# A nanobody against a DUF2513 domain: contacts across a charged helical face

## The chemical problem

The target is a DUF2513 domain-containing protein from an unclassified Exiguobacterium. The face considered here is mostly helical and crowded with charge of both signs. Asp6, Asp10, Glu17, Glu43 and Glu90 lie among Arg9, Arg35, Arg88, Lys97 and Lys98, while Pro34, Pro38 and Tyr39 offer less polar surface. A binder has to match these charges without setting like against like, and still find enough surface to pack on.

The binder is a nanobody, numbered sequentially along its chain. Everything reported here, structures and binding effects alike, is computed from models and has not been measured.

Target sequence: MRLNHDCVRDALLTLEEINTPFAPTRNFEIQEAPRMTPYSEEEILYTIQTLNSANFIDAKVLRFSGSGYDLIIDSITWDGHQFLDTIRDESVWSETKKRTSRFTSVGLQLISQVASGILVELIKGKI

Starting nanobody sequence: QVQLVESGGGLVQAGGSLRLSCAASGFTVEWSAMAWYRQAPGKEREWVAAIGSVDGSTKYADSVKGRFTISRDNAKNTVYLQMNSLKPEDTAVYYCYVSLEGEYWGQGTQVTVSA

Here is the predicted structure of the unmutated complex.
């Protein structure tokens, strides 16, 4: 499955809004969140797994007999917060997607590097 | 300032067609995932259709698949919803939506489908 970068940013924004230190975020909570409605269950699950693999969130996939599963999302990590803050700005995110759109698939590490570079360019332009 | 302005709603008989427009300002439609939602009286707002950033891939709620088409015109910075084969249950206020650093909604446009 190809990673949907819009789903990535929306998932992090959702977790920032709903995740708390008192209890983990469960699958139904992320699947049913307003920002996540346009994405399929499969896209959301894949996005969460990818964010966890990148160490941007701390999550577990619990698998049950048959095809049942749940997500236990404990937190956004320190690296995850830095990534989200880099891509939060409209100008940074739009330009990042524009510059990476000519490639068929782009990983989160490259997205982060491109977004960080654009943010630095914007800061310098203000000076 | 982010703004979404819907237009094109109205009264139509069942089986008819309408095209909704969402003129966007304050961001670029091409690089943003956008959606249409609707809310019927006494019901919760429900998702109708989405168009992805960049490649413009489209998705639809099961209730509208094959009847509705979401599209965009990047030059006009506008998203459309072509609604065909309209049914009375499509009667609702239709909202344009974008998820940026915050969630932004238009004011809505009323669609009324008479039997």
């Amino acid at each position: 499955m190809r990673l949907n970068h819009d789903c990535v940013r929306d998932a992090l924004l959702t977790l920032e809004e709903i995740n708390t230190p008192f209890a983990p975020t469960r699958n139904f909570e992320i699947q049913e969140a307003p920002r996540m409605t346009p994405y399929s269950e499969e896209e959301i699950l894949y996005t969460i797994q990818t964010l966890n693999s990148a160490n941007f969130i701390d999550a577990k996939v619990l698998r049950f007999s048959g095809s049942g599963y749940d997500l236990i999302i404990d937190s956004i990590t320190w690296d995850g917060h830095q990534f989200l803050d880099t891509i939060r700005d409209e100008s940074v995110w739009s330009e990042t997607k524009k510059r990476t759109s000519r490639f068929t698939s782009v990983g989160l590490q490259l997205i982060s590097q491109v977004a960080s570079g654009i943010l630095v360019e914007l800061i310098k332009g203000k000076i | 300032q982010v703004q979404l302005v819907e237009s094109g709603g109205g009264l139509v008989q069942a089986g008819g067609s309408l095209r909704l427009s969402c003129a966007a300002s304050g961001f670029t439609v091409e690089w943003s995932a956008m959606a249409w939602y609707r809310q019927a009286p006494g019901k919760e707002r429900e998702w109708v259709a989405a168009i992805g950033s960049v490649d413009g891939s489209t998705k639809y709620a099961d209730s509208v698949k094959g009847r509705f088409t979401i599209s965009r015109d990047n030059a006009k910075n506008t998203v459309y919803l072509q609604m065909n084969s309209l049914k009375p249950e499509d009667t609702a206020v239709y909202y344009c939506y974008v998820s940026l650093e915050g969630e932004y909604w238009g004011q809505g446009t009323q669609v009324t489908v008479s039997a």

In the starting model, CDR1 of the binder lies near target Lys97 and Lys98, CDR2 near Asp6 and Pro38, and CDR3 near Arg35 and Glu90. The starting design is the first running best, and each trial is compared with the running best of its moment.

## The acidic residues of CDR3

Trial 1 makes the swap Glu103→Asp in CDR3. The predicted effect is strongly negative, and the starting design remains the running best. Glu103 packs against target Arg35 but also sits near Glu17, a like charge. Asp keeps the negative charge on a shorter side chain, so it probably covers Arg35 less well without easing the repulsion. The variant has no reliably modelled placement, so its own contacts cannot be read, and so small a change does not obviously account for so large a drop.

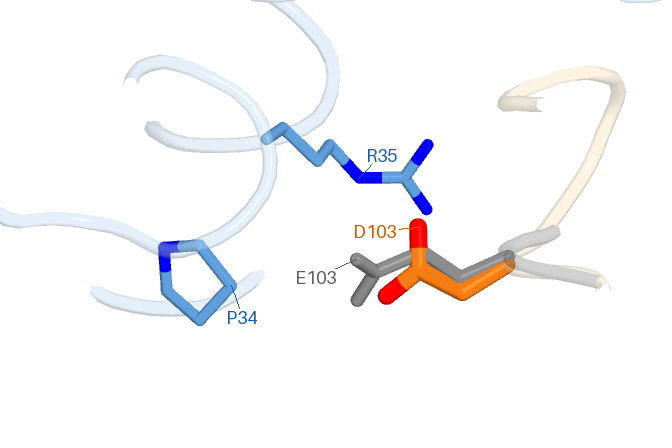
Glu103→Asp laid onto the earlier design's pose, with the old side chain in gray, the new one in orange and target residues Pro34 and Arg35 in blue. The close-ups each come from a single predicted structure, whose polar contacts are dashed; the discussion ignores those that don't recur across predictions.

Trial 2 makes the swap Glu101→Asn, also in CDR3. Predicted affinity decreases greatly, and the starting design is kept. Glu101 lies close to target Glu90, so removing its charge might have been expected to relieve repulsion. The model finds no dependable binding arrangement for the variant, and the known contacts do not explain why.

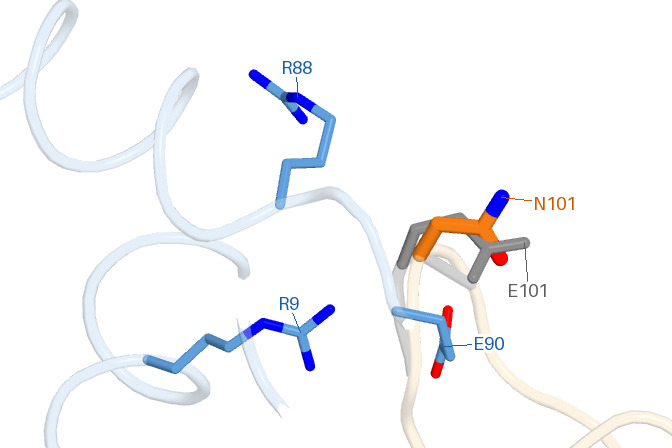
Glu101→Asn laid onto the earlier design's pose, with target residues Arg9, Arg88 and Glu90 drawn.

## Serines in CDR2 and CDR3, and Trp31 in CDR1

Trial 3 combines Ser53→Gly in CDR2 with Ser99→Ala in CDR3. The pair is predicted to bind far worse, and the running best does not change. Ser53 hydrogen-bonds to target Asp6 and Lys97 through its side chain, and to Asp6 through its backbone as well. Ser99 hydrogen-bonds to Asp10 and Arg35. Neither Gly nor Ala has a side chain that can form such bonds, which likely contributes to the loss. The bound arrangement is no longer predicted with any certainty, and the two swaps cannot be judged separately.

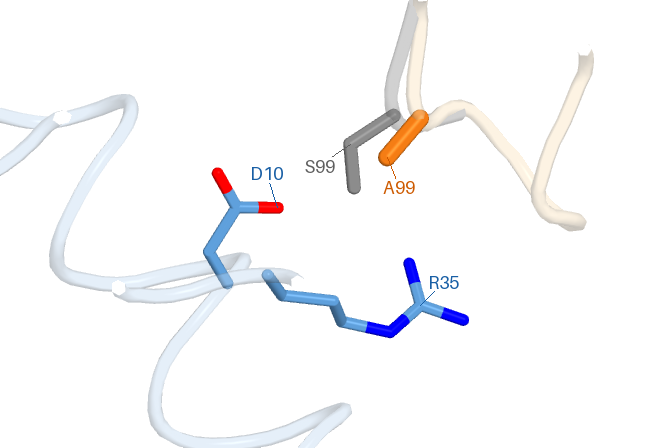
Ser99→Ala laid onto the earlier design's pose, with target residues Asp10 and Arg35 drawn.

Trial 4 makes the swap Trp31→Gln in CDR1. It is predicted to be very harmful, so the starting design carries on. Trp31 spreads over target Ser94, Lys97 and Lys98, and its backbone hydrogen-bonds to Lys97. Gln is polar but smaller and not aromatic, so it probably cannot replace that broad contact. No trustworthy pose emerges from which to read what Gln31 does instead.

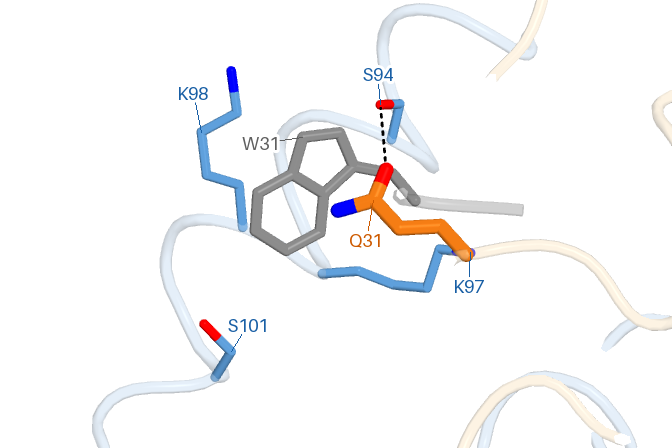
Trp31→Gln, with target residues Ser94, Lys97, Lys98 and Ser101 drawn.

## CDR2 position 52 and the far end of CDR3

Trial 5 combines Gly52→Gln in CDR2 with Glu103→Gln in CDR3. The pair is predicted to bind better and becomes the new running best. Gly52 makes only slight contact with target Asp6, whereas Gln52 hydrogen-bonds to Asn4 and packs against Tyr39. At position 103, Gln still packs on Arg35, and it hydrogen-bonds to Glu17 where the old Glu faced a like charge. The backbone hydrogen bond from Ser53 to Asp6 is lost. The gain plausibly reflects new polar contacts and the removal of a poorly placed charge, but the trial does not show how much each swap contributes.

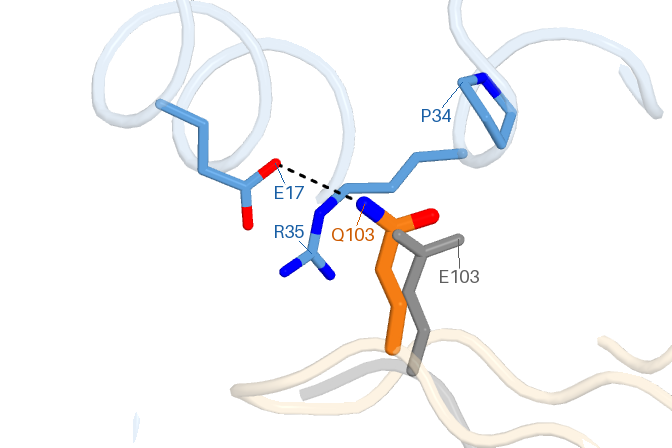
Glu103→Gln, with target residues Glu17, Pro34 and Arg35 drawn.

## Leu100, and the CDR1 and CDR2 contacts

Trial 6 makes the swap Leu100→Pro in CDR3. It is expected to reduce affinity severely, and the design from trial 5 stays in place. Leu100 packs on target Glu90, and its backbone hydrogen-bonds to Arg35. Proline is rigid and limits backbone hydrogen bonding, so it may disturb the loop at a point where the backbone itself makes contact. The model gives no firm placement for the variant.

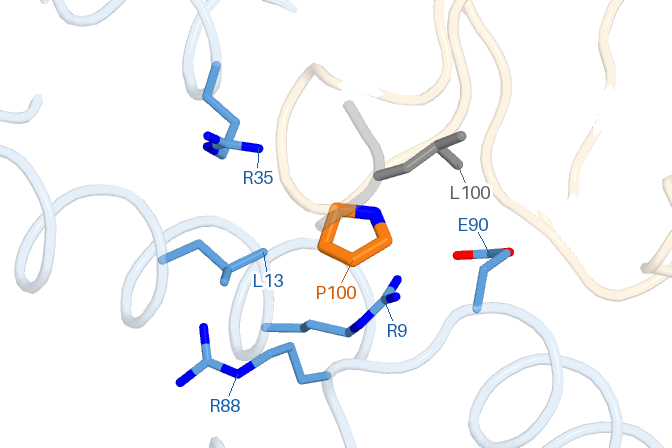
Leu100→Pro, with target residues Arg9, Leu13, Arg35, Arg88 and Glu90 drawn.

Trial 7 combines Trp31→Thr in CDR1 with Gln52→Leu in CDR2. The predicted effect is strongly negative, and neither swap is carried forward. Trp31 still covers Ser94, Lys97 and Lys98 on the target, while Gln52 hydrogen-bonds to Asn4 and packs on Tyr39. Thr is much smaller than Trp, and Leu cannot hydrogen-bond through its side chain, so both changes may contribute. Trial 4 suggests that losing Trp31 can be costly by itself, but the share due to Leu52 remains unknown, and the pose is again unresolved.

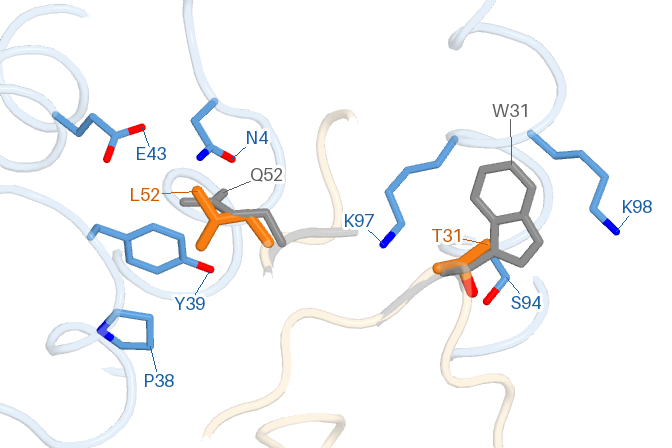
Trp31→Thr and Gln52→Leu laid onto the earlier design's pose, with target residues Asn4, Pro38, Tyr39, Glu43, Ser94, Lys97 and Lys98 drawn.

Trial 8 makes the swap Ala33→Val in CDR1. Predicted affinity increases, and Val33 joins the running best. Ala33 only grazes target Asp6 and Tyr39, whereas Val33 packs on Asp6 and Pro38. The larger nonpolar side chain probably fills space that Ala leaves open. Gln52 loses its hydrogen bond to Asn4 in this model, a loss that the overall prediction outweighs.

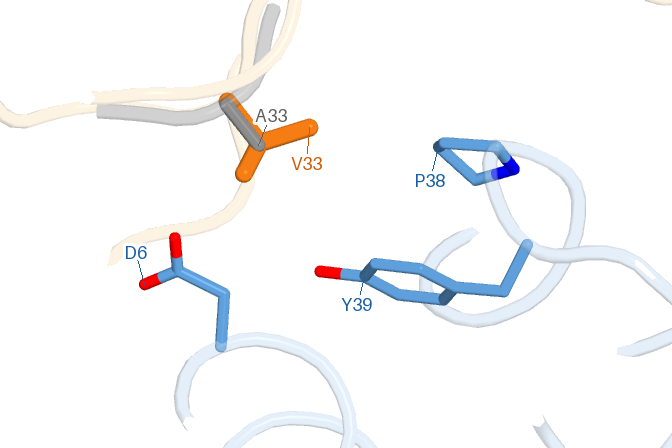
Ala33→Val, with target residues Asp6, Pro38 and Tyr39 drawn.

## Lys59 and the CDR3 contacts

Trial 9 combines Lys59→Trp in CDR2 with Gln103→Trp in CDR3. The pair is predicted to bind much worse, and the design with Val33 is retained. Lys59 hydrogen-bonds to the backbone of target Tyr39; Gln103 hydrogen-bonds to Glu17 and packs on Arg35. Two bulky, mostly nonpolar side chains probably suit these polar contacts poorly. With no credible pose for the variant, the damage cannot be assigned to either swap.

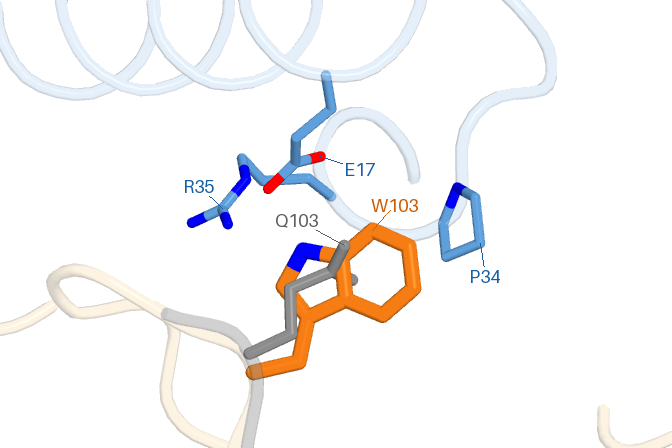
Gln103→Trp, with target residues Glu17, Pro34 and Arg35 drawn.

Trial 10 makes the swap Glu101→Ala in CDR3. It is predicted to be harmless, leaving affinity about the same, and the running best keeps Glu101. The backbone hydrogen bonds to target Arg35 and Glu90 persist with Ala. What disappears is the packing of Glu101 on Arg88, along with its like charge near Glu90. These changes may roughly cancel, a favorable contact being given up together with an unfavorable one.

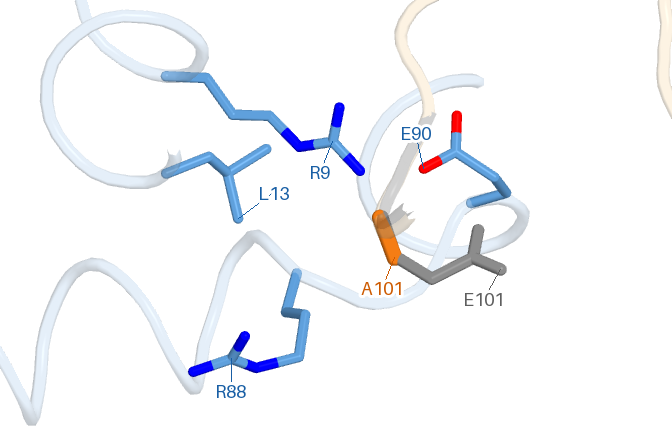
Glu101→Ala, with target residues Arg9, Leu13, Arg88 and Glu90 drawn.

Trial 11 combines Val54→Met in CDR2 with Ser99→Trp in CDR3. The pair is expected to reduce affinity drastically, and the running best is unchanged. Val54 packs on target Ser101, and Ser99 hydrogen-bonds to Asp10 and Arg35. Trp is far larger than Ser and may not fit where a small polar group sits. That remains tentative, because Met54 changes at the same time and the variant's position on the target is uncertain.

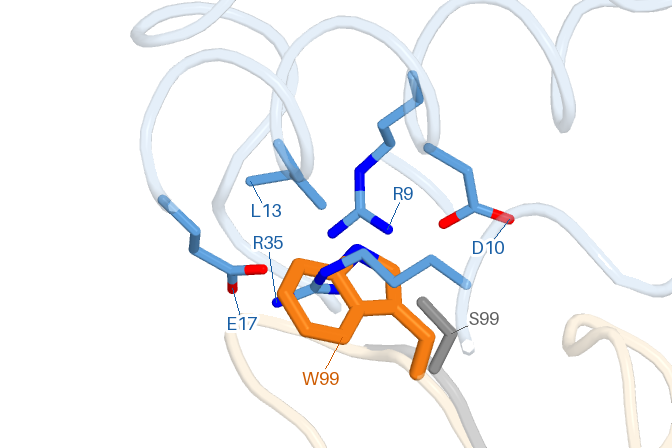
Ser99→Trp laid onto the earlier design's pose, with target residues Arg9, Asp10, Leu13, Glu17 and Arg35 drawn.

## Aromatic residues in CDR1

Trial 12 makes the swap Ser32→Trp in CDR1. It is predicted to bind better, and Trp32 enters the running best. Ser32 hardly meets target Lys97, while Trp32 packs on Arg9, Glu90, Trp93 and Ser94. The large aromatic surface, including contact with another aromatic residue, is the likely source of the gain. Nearby contacts also shift. Val33 exchanges Pro38 for Tyr39, Gln52 regains its hydrogen bond to Asn4, and the binder's Tyr97 now packs on Arg35. Against this, Ser53 loses its hydrogen bond to Lys97, and Gln103 loses the one to Glu17.

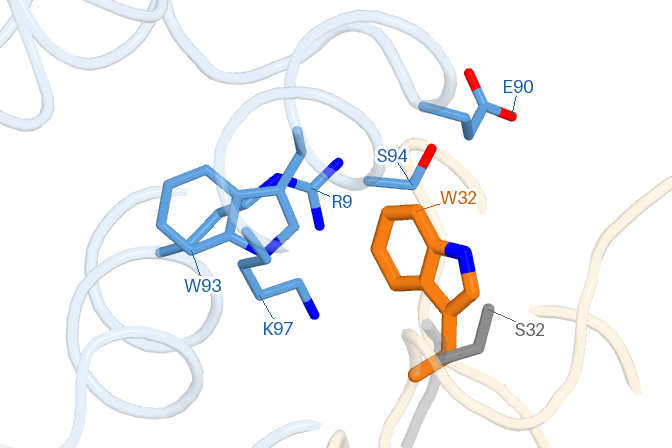
Ser32→Trp, with target residues Arg9, Glu90, Trp93, Ser94 and Lys97 drawn.

Trial 13 makes the swap Trp31→Phe in CDR1. Predicted affinity is essentially unchanged, and Trp31 is kept. Phe31 still packs on target Ser94, Lys97 and Lys98, though the backbone hydrogen bond to Lys97 is gone. Ser53 gains a hydrogen bond to that same lysine. Retaining an aromatic side chain probably preserves most of what matters here.

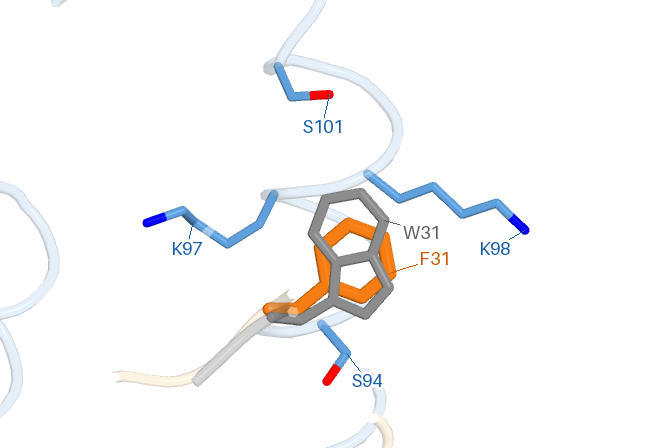
Trp31→Phe, with target residues Ser94, Lys97, Lys98 and Ser101 drawn.

## CDR3 polar contacts and CDR2 position 50

Trial 14 combines Ser99→Gly with Gln103→Asn, both in CDR3. The pair is predicted to bind worse, and the running best stands. Ser99 hydrogen-bonds to target Asp10 and Arg35 and packs on Arg35; Gly99 merely brushes past these residues. Asn103 gains a hydrogen bond to Glu17 but gives up the packing of Gln103 on Arg35. Elsewhere, Val33 packs on Pro38, while Gln52 loses its hydrogen bond to Asn4 and the backbone of Leu100 loses one to Arg9. The missing Ser99 side chain is a plausible cause, though Asn103 may share in it.

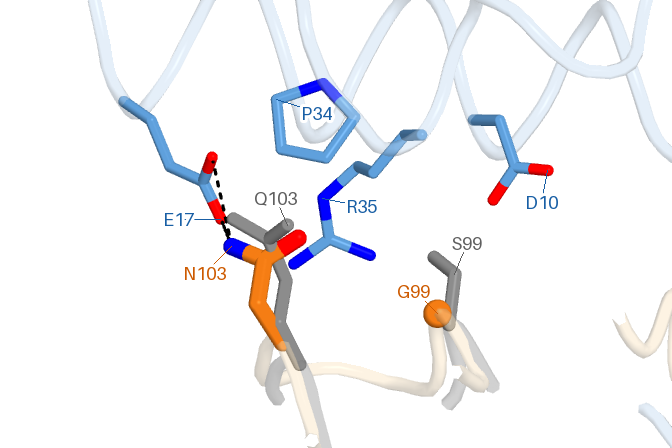
Ser99→Gly and Gln103→Asn, with target residues Asp10, Glu17, Pro34 and Arg35 drawn.

Trial 15 combines Ala50→Met in CDR2 with Glu101→Asn in CDR3. The predicted effect is neutral, and neither swap is adopted. Met50 packs on target Pro38 just as Ala50 does. Asn101 replaces the salt bridge of Glu101 to Arg88 with a hydrogen bond, still packs on Arg88, and no longer places a negative charge near Glu90. Its backbone bonds to both Arg35 and Glu90. Hydrogen bonds also appear from Gln52 to Asp6, Ser53 to Lys97 and Gln103 to Glu17, yet no net benefit is predicted. The same Asn101 swap is very harmful in trial 2, so its effect may depend on the surrounding design.

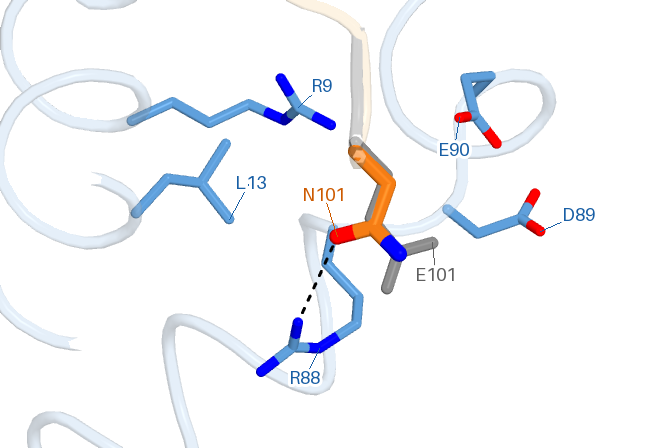
Glu101→Asn, with target residues Arg9, Leu13, Arg88, Asp89 and Glu90 drawn.

## The final design

The overall best is the design reached in trial 12. It carries Ser32→Trp, Ala33→Val, Gly52→Gln and Glu103→Gln, and it is predicted to bind far better than the starting design.

Final nanobody sequence: QVQLVESGGGLVQAGGSLRLSCAASGFTVEWWVMAWYRQAPGKEREWVAAIQSVDGSTKYADSVKGRFTISRDNAKNTVYLQMNSLKPEDTAVYYCYVSLEGQYWGQGTQVTVSA

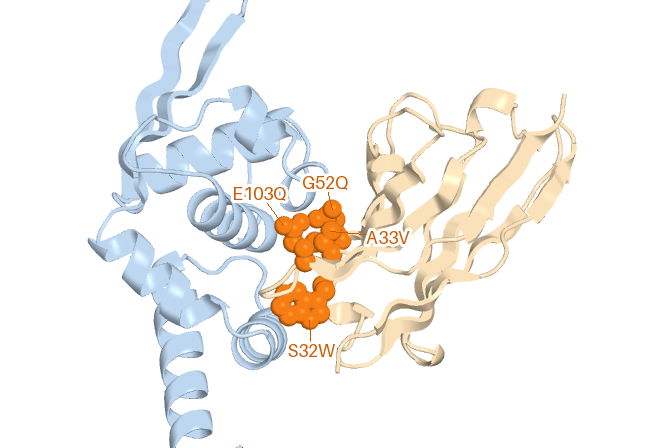
The whole final complex, with the target in pale blue, the binder in pale orange and the side chains that differ from the start as orange spheres.

## What this target wants from a binder

The predictions favor an aromatic, well-packed CDR1. Position 31 calls for a broad aromatic side chain over target Ser94, Lys97 and Lys98: Phe does about as well as Trp, while Gln is very costly. Trp at 32 and Val at 33 each help as single swaps, by filling contacts that smaller residues leave thin.

In CDR3, the predictions favor keeping Ser99, the small polar partner of Asp10 and Arg35. Every variant tried there fares worse, though always alongside another swap. Position 103 seems to suit Gln, which can pack on Arg35 without bringing a negative charge to Glu17, but that benefit is never separated from Gln52. Pro is best avoided at 100, where the backbone makes contact. Position 101 tolerates Ala in a later design, and Asn when paired with Met50, but Asn alone is harmful in the starting design.

In CDR2, Gln52 offers polar contact with Asn4, again with its separate value unproven. Ser53, Val54 and Lys59 look worth keeping, although each was changed only in a pair. Overall, the predictions favor aromatic and nonpolar packing in CDR1, combined with modest, well-matched polar groups in CDR2 and CDR3. They caution against placing bulk where small or polar side chains already make good contacts.